# Nanobody substitutions against a CSD domain-containing protein

Target, a CSD domain-containing protein: MPTGTIARLLIDKGFGFIRDESGIEHFFHRSAVRGAVFELLREGQRVEFTSEDSTKGPRAGDVRLIES

Starting nanobody, numbered sequentially along the chain: QVQLVESGGGLVQPGGSLRLSCVASGFTFIRNSYVELGWFRQAPGKEREGLSRIDEDNPSETSYSDSVKGRFTISRDNAKNTVYLQMNSLKPEDTAVYYCARTVYRFGSTDEIVYWGQGTQVTVSS

Folding the sequences together gives this model.
Amino acid sequence: MPTGTIARLLIDKGFGFIRDESGIEHFFHRSAVRGAVFELLREGQRVEFTSEDSTKGPRAGDVRLIES
Amino acid sequence: QVQLVESGGGLVQPGGSLRLSCVASGFTFIRNSYVELGWFRQAPGKEREGLSRIDEDNPSETSYSDSVKGRFTISRDNAKNTVYLQMNSLKPEDTAVYYCARTVYRFGSTDEIVYWGQGTQVTVSS
């Protein structure tokens, strides 16, 4: 399971970015968040996630907080 | 060059409906970015306000401002590079110039790039 840190959140727009351990950023939409409320996420929290390549860069799915 | 051209505005009575169209061209080779298309409006003497947005790649990923939620619907036809705004239950306060926009959020940056259309007038009056 890839892991990373929430690098940027645009709460009002419903998406954010995760920086993985290699320094690569992955886009995620609020609908990808599992086990937590998107609006309560904060930058700097650690997450595990899945990722798919796309023509515009990596997109994350199944985003879950790790360590509360 | 990115170009956005709106159409479908006009005069309509309160309670009526209009469908705006935005034909987009010229945006290729945007790597490592999230891109959305959206509708904004500006009434005379007011600041431009955002109404709705849709993911450029996934048309089911949409959101709306509270002022239009339930009345307006954004959609996209991928084959025609066209974004629509279906506007129902129109009110006089919806009178404004309506703009479509393309917003590029680049990975690793905090700055957005916004490309604007020329605008189309919508007037809701009896």

Every structure and every effect on binding described here comes from computation, not experiment.

## Round 1: S33D

S33, in the binder's CDR1, forms a backbone-to-backbone hydrogen bond with target K56. S33D is predicted to bind far more weakly, so the starting design remains the reference. The variant cannot be placed reliably on the target. A charged side chain may be costly to bury here, even near a lysine.

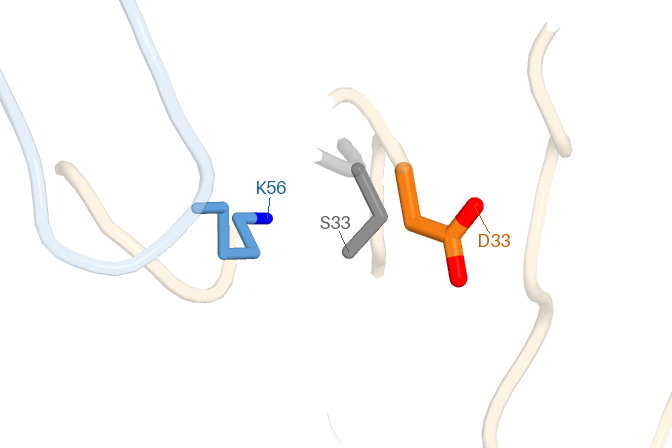
S33D beside target K56, with the old side chain in gray, the new one in orange and the target in blue. Throughout, dashed lines are the polar contacts of just the one model drawn; the text counts only contacts that most of the models share.

## Round 2: Y34R

In CDR1, Y34 rests against the aromatic patch formed by target F15, F17 and F27. Y34R ranks about the same and is not kept. Arginine still touches F15 and F27, while the F17 contact and the salt bridge from binder D55 to target R59 disappear. Its long chain and flat guanidinium group probably replace much of the ring's surface.

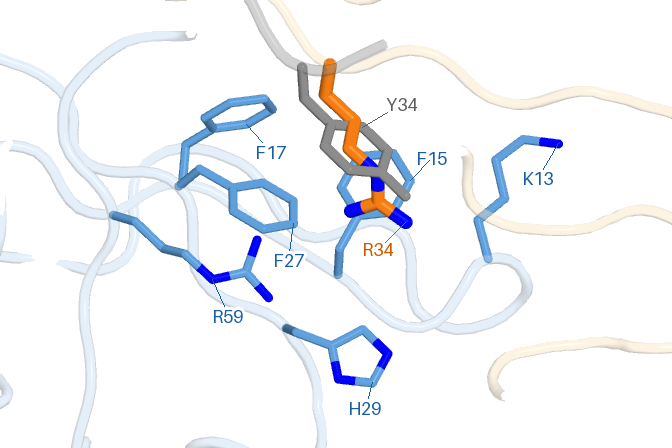
Y34R with target F15, F17, F27 and R59.

## Round 3: F107Q

The ring of F107, in CDR3, sits among target F17, E25, F27, G57 and P58. F107Q comes out far behind in the prediction and is dropped. No dependable binding arrangement emerges, which suggests that a flexible, polar amide cannot replace an aromatic ring at this site.

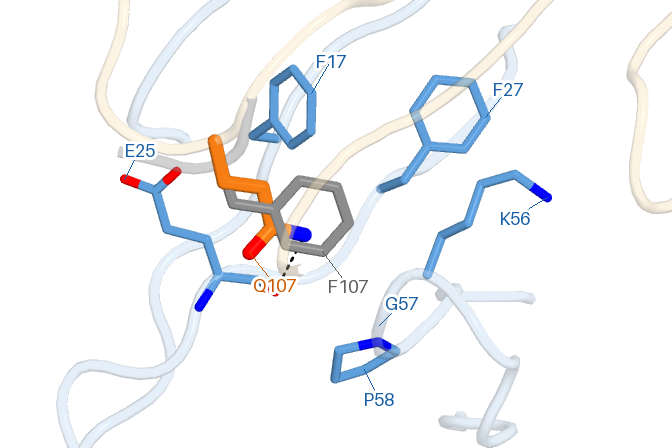
F107Q among target F17, E25, F27, G57 and P58.

## Round 4: V35T

V35T replaces a methyl with a hydroxyl on a CDR1 residue that touches target K56. The substitution is predicted to be neutral, and the reference stands. Threonine makes no persistent target contact, so the valine's contact probably contributes little.

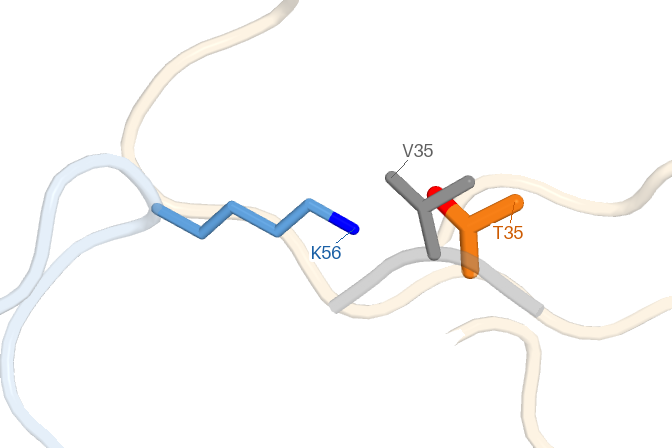
V35T near target K56.

## Round 5: F107Y

F107Y adds a hydroxyl to the CDR3 ring lodged against target F17, E25, F27, G57 and P58. Predicted affinity is higher, and this design becomes the reference. Tyrosine keeps all those contacts and adds a hydrogen bond to the P58 backbone. The gain likely comes from satisfying a polar group without giving up aromatic packing.

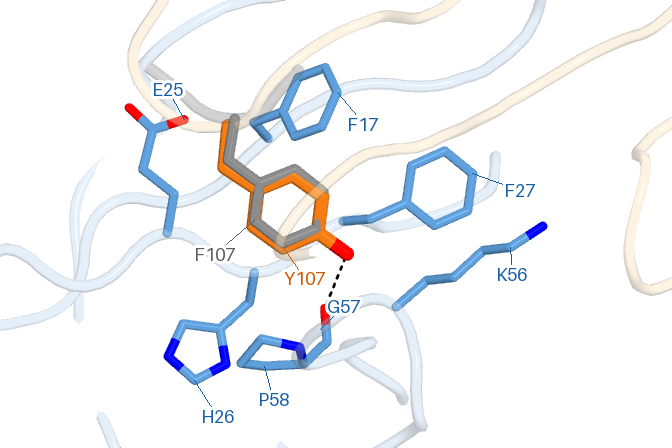
F107Y with target F17, E25, F27, G57 and P58.

## Round 6: Y34W

In the new reference, binder Y34 lies against target F15 and F27. Y34W ranks worse and is set aside. Tryptophan touches the same phenylalanines, and binder Y107 gains a contact with target H26. These contacts do not explain the decline, though the wider ring may fit less comfortably.

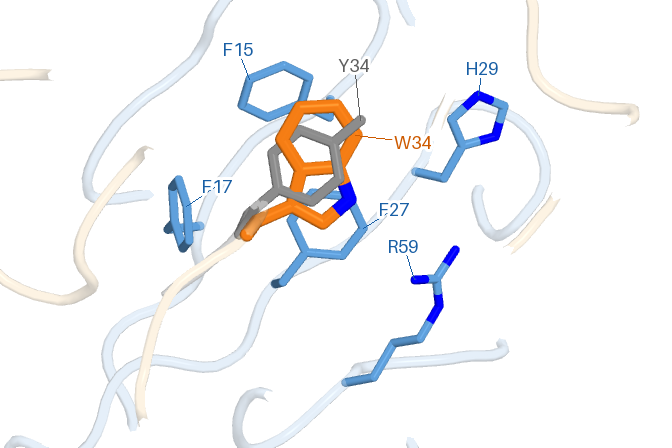
Y34W beside target F15, F17 and F27.

## Round 7: E56N

Binder E56, in CDR2, forms a salt bridge with target K56. E56N leaves predicted affinity essentially unchanged and is not carried forward. Asparagine has no lasting contact with the target, while binder R31 gains a hydrogen bond to the backbone of target T55. Either that bond compensates or the bridge is dispensable, perhaps because binder D57 also pairs with K56.

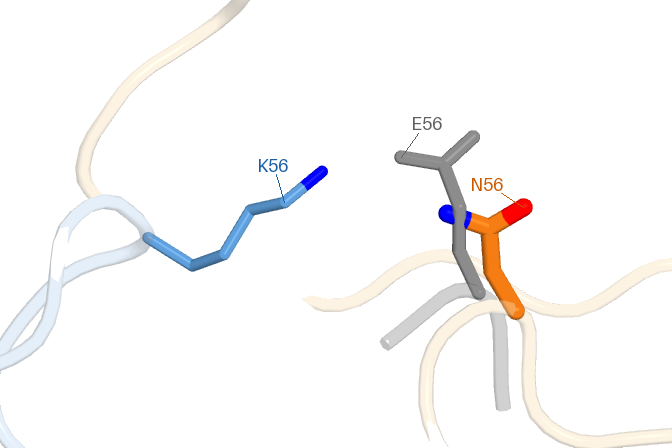
Binder substitution E56N near target K56.

## Round 8: Y107D

Binder Y107 contacts target F17, E25, F27, G57 and P58, and hydrogen-bonds to the P58 backbone. Y107D is predicted to be strongly deleterious, so tyrosine stays. The model finds no trustworthy placement for the variant. Aspartate removes the ring and would bring negative charge near target E25, both plausible penalties.

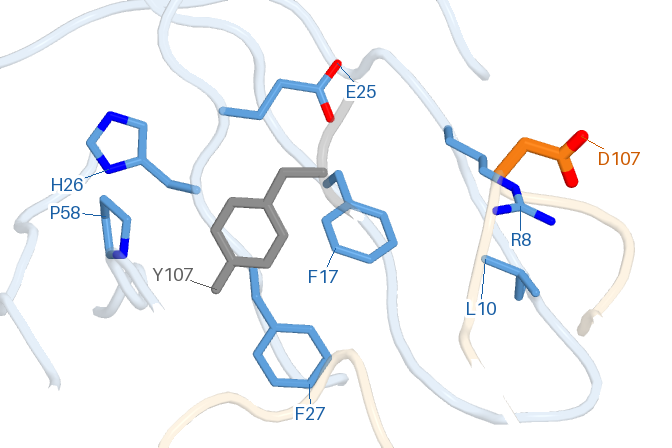
Y107D with target F17, E25, F27 and P58.

## Round 9: Y105R

Y105, in CDR3, lies across target L10, K13, F15 and F17 and forms a hydrogen bond with K13. With Y105R, predicted affinity is much lower, and the reference is unchanged. The complex is too uncertain to assign new contacts. Arginine probably covers this largely nonpolar surface poorly and may be repelled by K13.

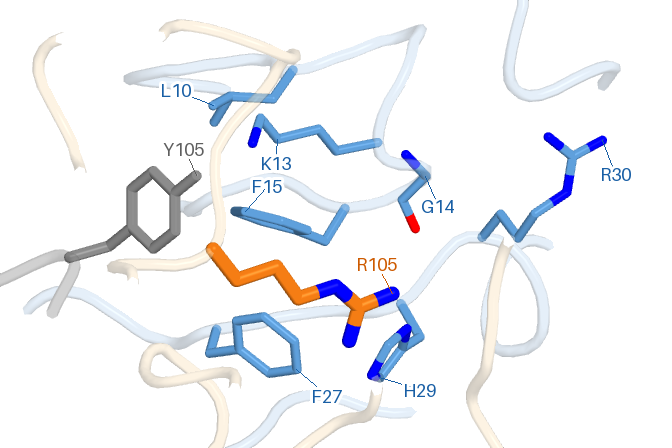
Y105R among target L10, K13, F15 and F27.

## Round 10: S33W

S33W puts a large ring on the CDR1 residue whose backbone bonds to that of target K56. The variant comes out behind in the prediction and is discarded. Tryptophan reaches target F17, F27, S54, K56, G57 and R59, but the backbone bond is gone, as is the salt bridge from binder E112 to target R8. Its bulk may shift the binder enough to outweigh the added contact.

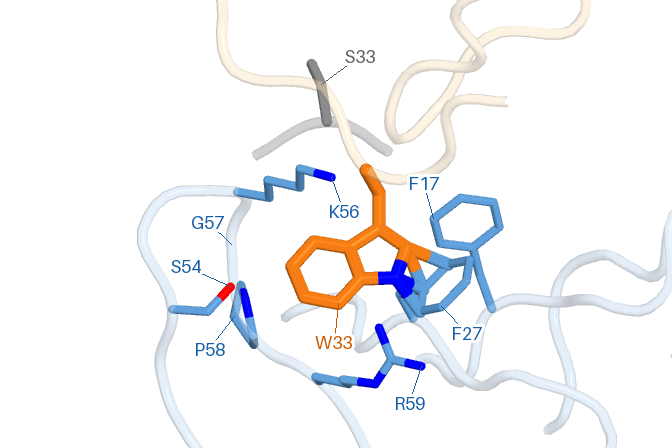
S33W with target F17, F27, S54, K56, G57 and R59.

## Round 11: Y34D

Y34D places a short acid where the binder's ring meets target F15 and F27. It ranks far worse and is not kept. No reliable complex is modelled. Since arginine is tolerated here, the position seems to need a side chain with enough reach and flat surface to cover the phenylalanines, which aspartate lacks.

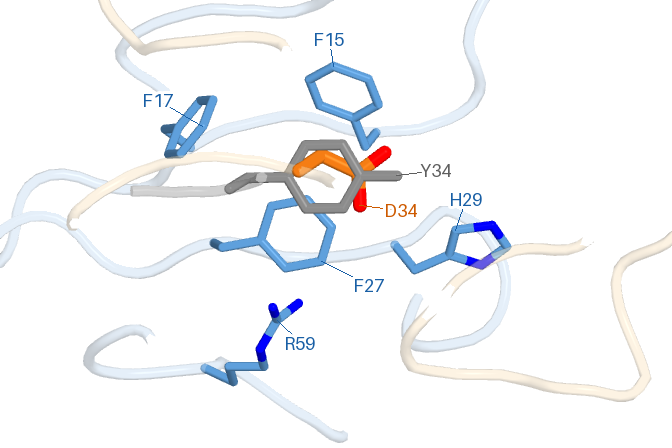
Y34D beside target F15, F17 and F27.

## Round 12: V35Y

Binder V35 only grazes target K56 in the reference. V35Y is predicted to bind much more weakly, and valine is retained. The variant's position on the target is unresolved. Given that the similarly sized threonine is a neutral replacement for valine, the likely problem is a lack of room for tyrosine.

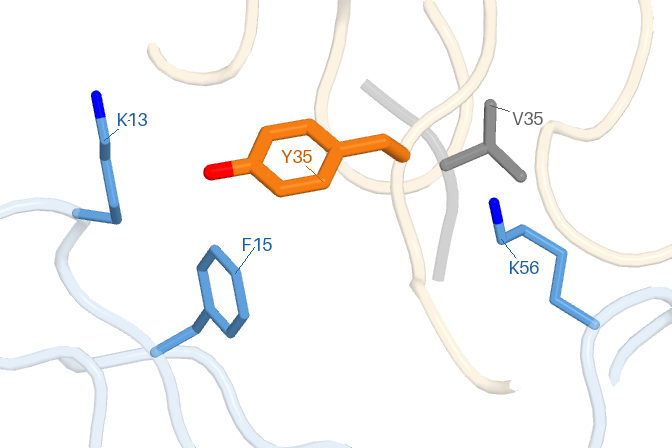
V35Y with target K13, F15 and K56.

## Round 13: D55R

D55R reverses the charge of a CDR2 residue that forms a salt bridge with target R59. Predicted affinity is lower, so D55 stays. The new arginine sits close to the positive R59, and binder D57 loses its bridge to target K56. Repulsion probably both replaces an attraction and unsettles the neighboring part of the loop.

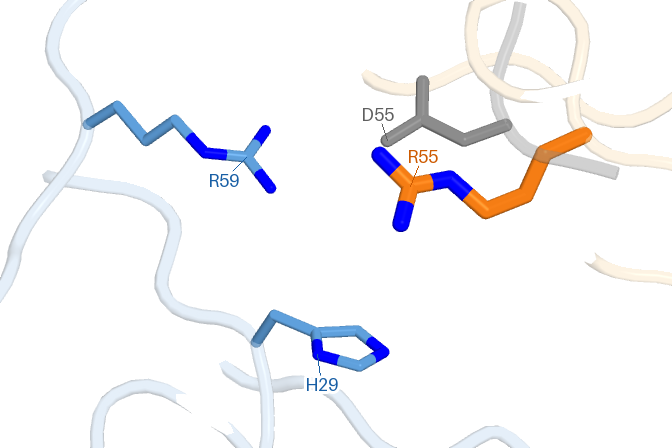
D55R near target H29 and R59.

## Round 14: T110W

T110, in CDR3, hydrogen-bonds through its backbone to target R8. The prediction puts T110W far behind, and it is dropped. With no dependable structure for the variant, the cause is uncertain. A bulky side chain may disturb the loop shape that presents the backbone to R8.

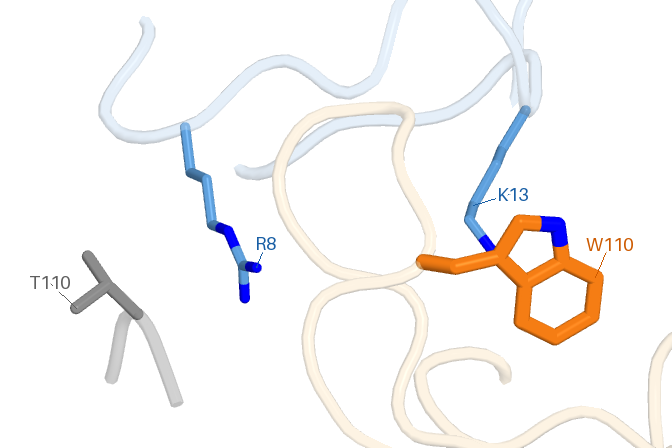
T110W with target R8 and K13.

## Round 15: I30V

I30V trims a carbon from a CDR1 side chain that makes only glancing contact with target K56. The variant is predicted to bind more tightly and becomes the reference, now carrying I30V+F107Y. Valine rests more fully against K56, possibly because the smaller side chain lets the loop settle closer.

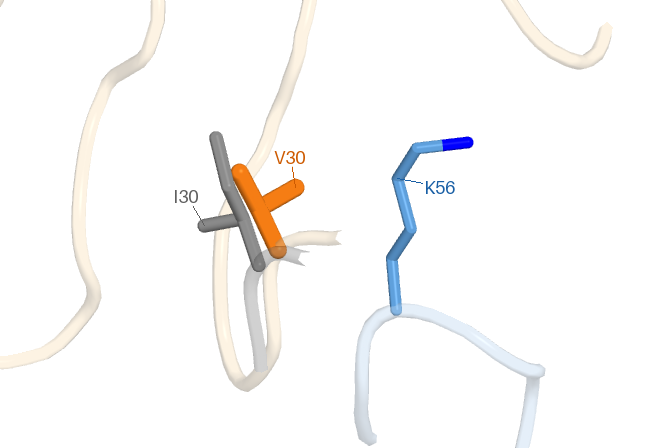
I30V beside target K56.

## Round 16: V30R

V30R exchanges the binder valine now touching target K56 for a long, positive side chain. It ranks worse, and V30 is kept. Arginine finds no stable partner on the target. Binder F29 gains contact with target T55 and binder R31 bonds to the target S54 backbone, but binder V35 leaves K56 and binder E61 loses its hydrogen bond to target S31. The loop seems to rearrange, perhaps to keep like charges apart.

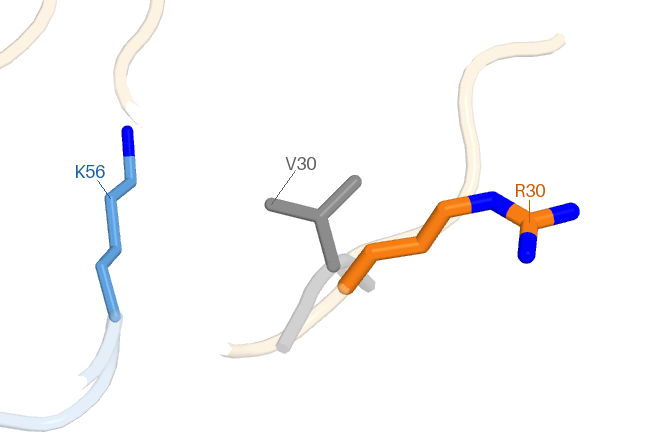
V30R near target K56.

## Round 17: S33V

Binder S33 holds target K56 through a hydrogen bond between their backbones. S33V comes out far ahead in the prediction, making I30V+S33V+F107Y the reference. Valine preserves the bond and adds packing against K56. Binder R31 gains a salt bridge to target D53 and a hydrogen bond to the target S54 backbone, while binder V30 loses its K56 contact and binder Y105 its hydrogen bond to target K13. A compact nonpolar group likely suits the lysine's hydrocarbon stem and helps seat CDR1 along this target loop.

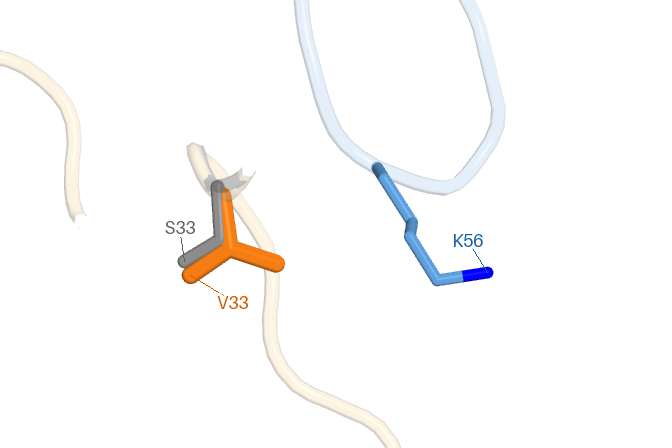
S33V beside target K56.

## Round 18: Y107F

Y107F removes the hydroxyl from the binder tyrosine that bonds to the target P58 backbone and touches F17, E25, F27, G57 and P58. Predicted affinity is far lower, so Y107 remains. Phenylalanine keeps the ring contacts and loses only the hydrogen bond, pointing to that bond as the cause. The effect is larger than in round 5, so its value may depend on the surrounding sequence.

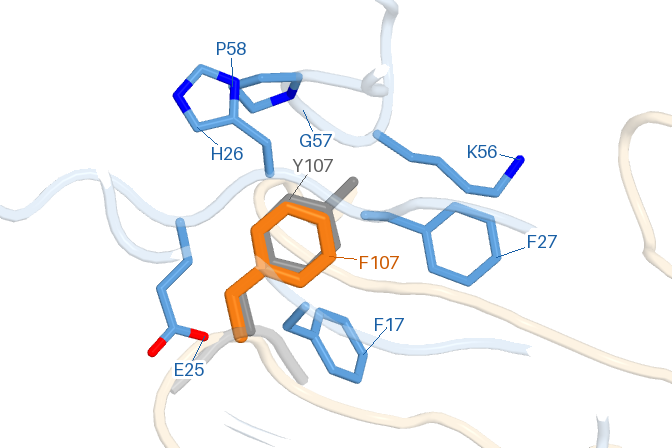
Y107F among target F17, E25, F27, G57 and P58.

## Round 19: V33T

Binder V33 both lies against target K56 and bonds to its backbone. V33T is predicted to be strongly deleterious, and the reference holds. Threonine retains the backbone bond but loses the packing, and binder R102 now lies near the like-charged K56. Because threonine and valine have nearly the same shape, nonpolar character appears to be important here.

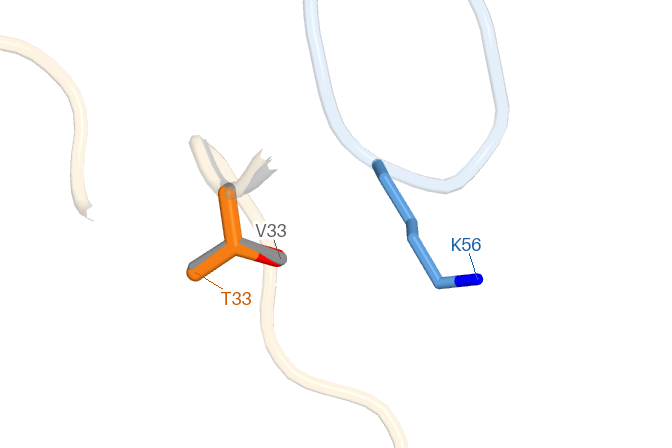
V33T near target K56.

## The final design and what the target wants

The best design carries I30V+S33V+F107Y and ranks far better than the start, with a confidently predicted interface.

Final sequence: QVQLVESGGGLVQPGGSLRLSCVASGFTFVRNVYVELGWFRQAPGKEREGLSRIDEDNPSETSYSDSVKGRFTISRDNAKNTVYLQMNSLKPEDTAVYYCARTVYRYGSTDEIVYWGQGTQVTVSS

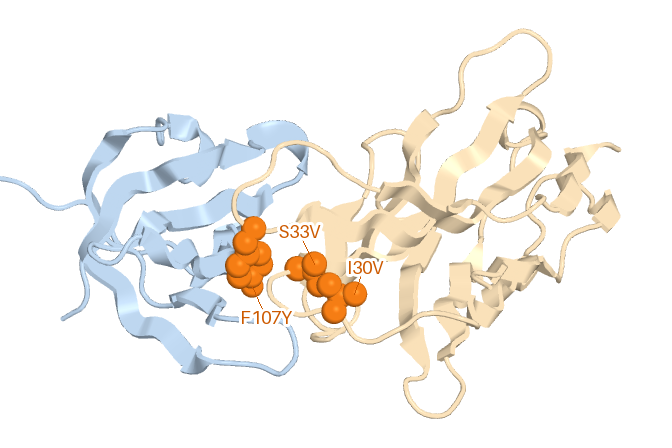
The whole final complex, with the target in pale blue, the binder in pale orange and the side chains changed by I30V+S33V+F107Y as orange spheres.

The predictions favor aromatic side chains over the target's F15, F17 and F27. Binder position 107 does best with tyrosine, which combines ring packing with a hydrogen bond to the target P58 backbone. Y105 and Y34 cover the rest of the patch. Arginine is tolerated at 34 but not at 105, and tryptophan at 34 is a step back. Aspartate at 34 or 107 and glutamine at 107 are strongly disfavored.

Around target K56, the predictions favor compact CDR1 side chains. Valine at binder position 33 matters most, supplying nonpolar contact while preserving the backbone bond. Valine also suits 30, and either valine or threonine suits 35. Large rings at 33 or 35, polar groups at 33 and arginine at 30 are best avoided.

Complementary charges surround this core in the model: binder D55 and D57 meet target R59, D57 also meets target K56, binder R31 meets target D53, and binder E112 meets target R8. Not every bridge appears essential, since binder E56 can give way to asparagine, but the predictions disfavor a positive charge at 55. They also favor keeping threonine over the bulky tryptophan at 110, where CDR3 runs past target R8.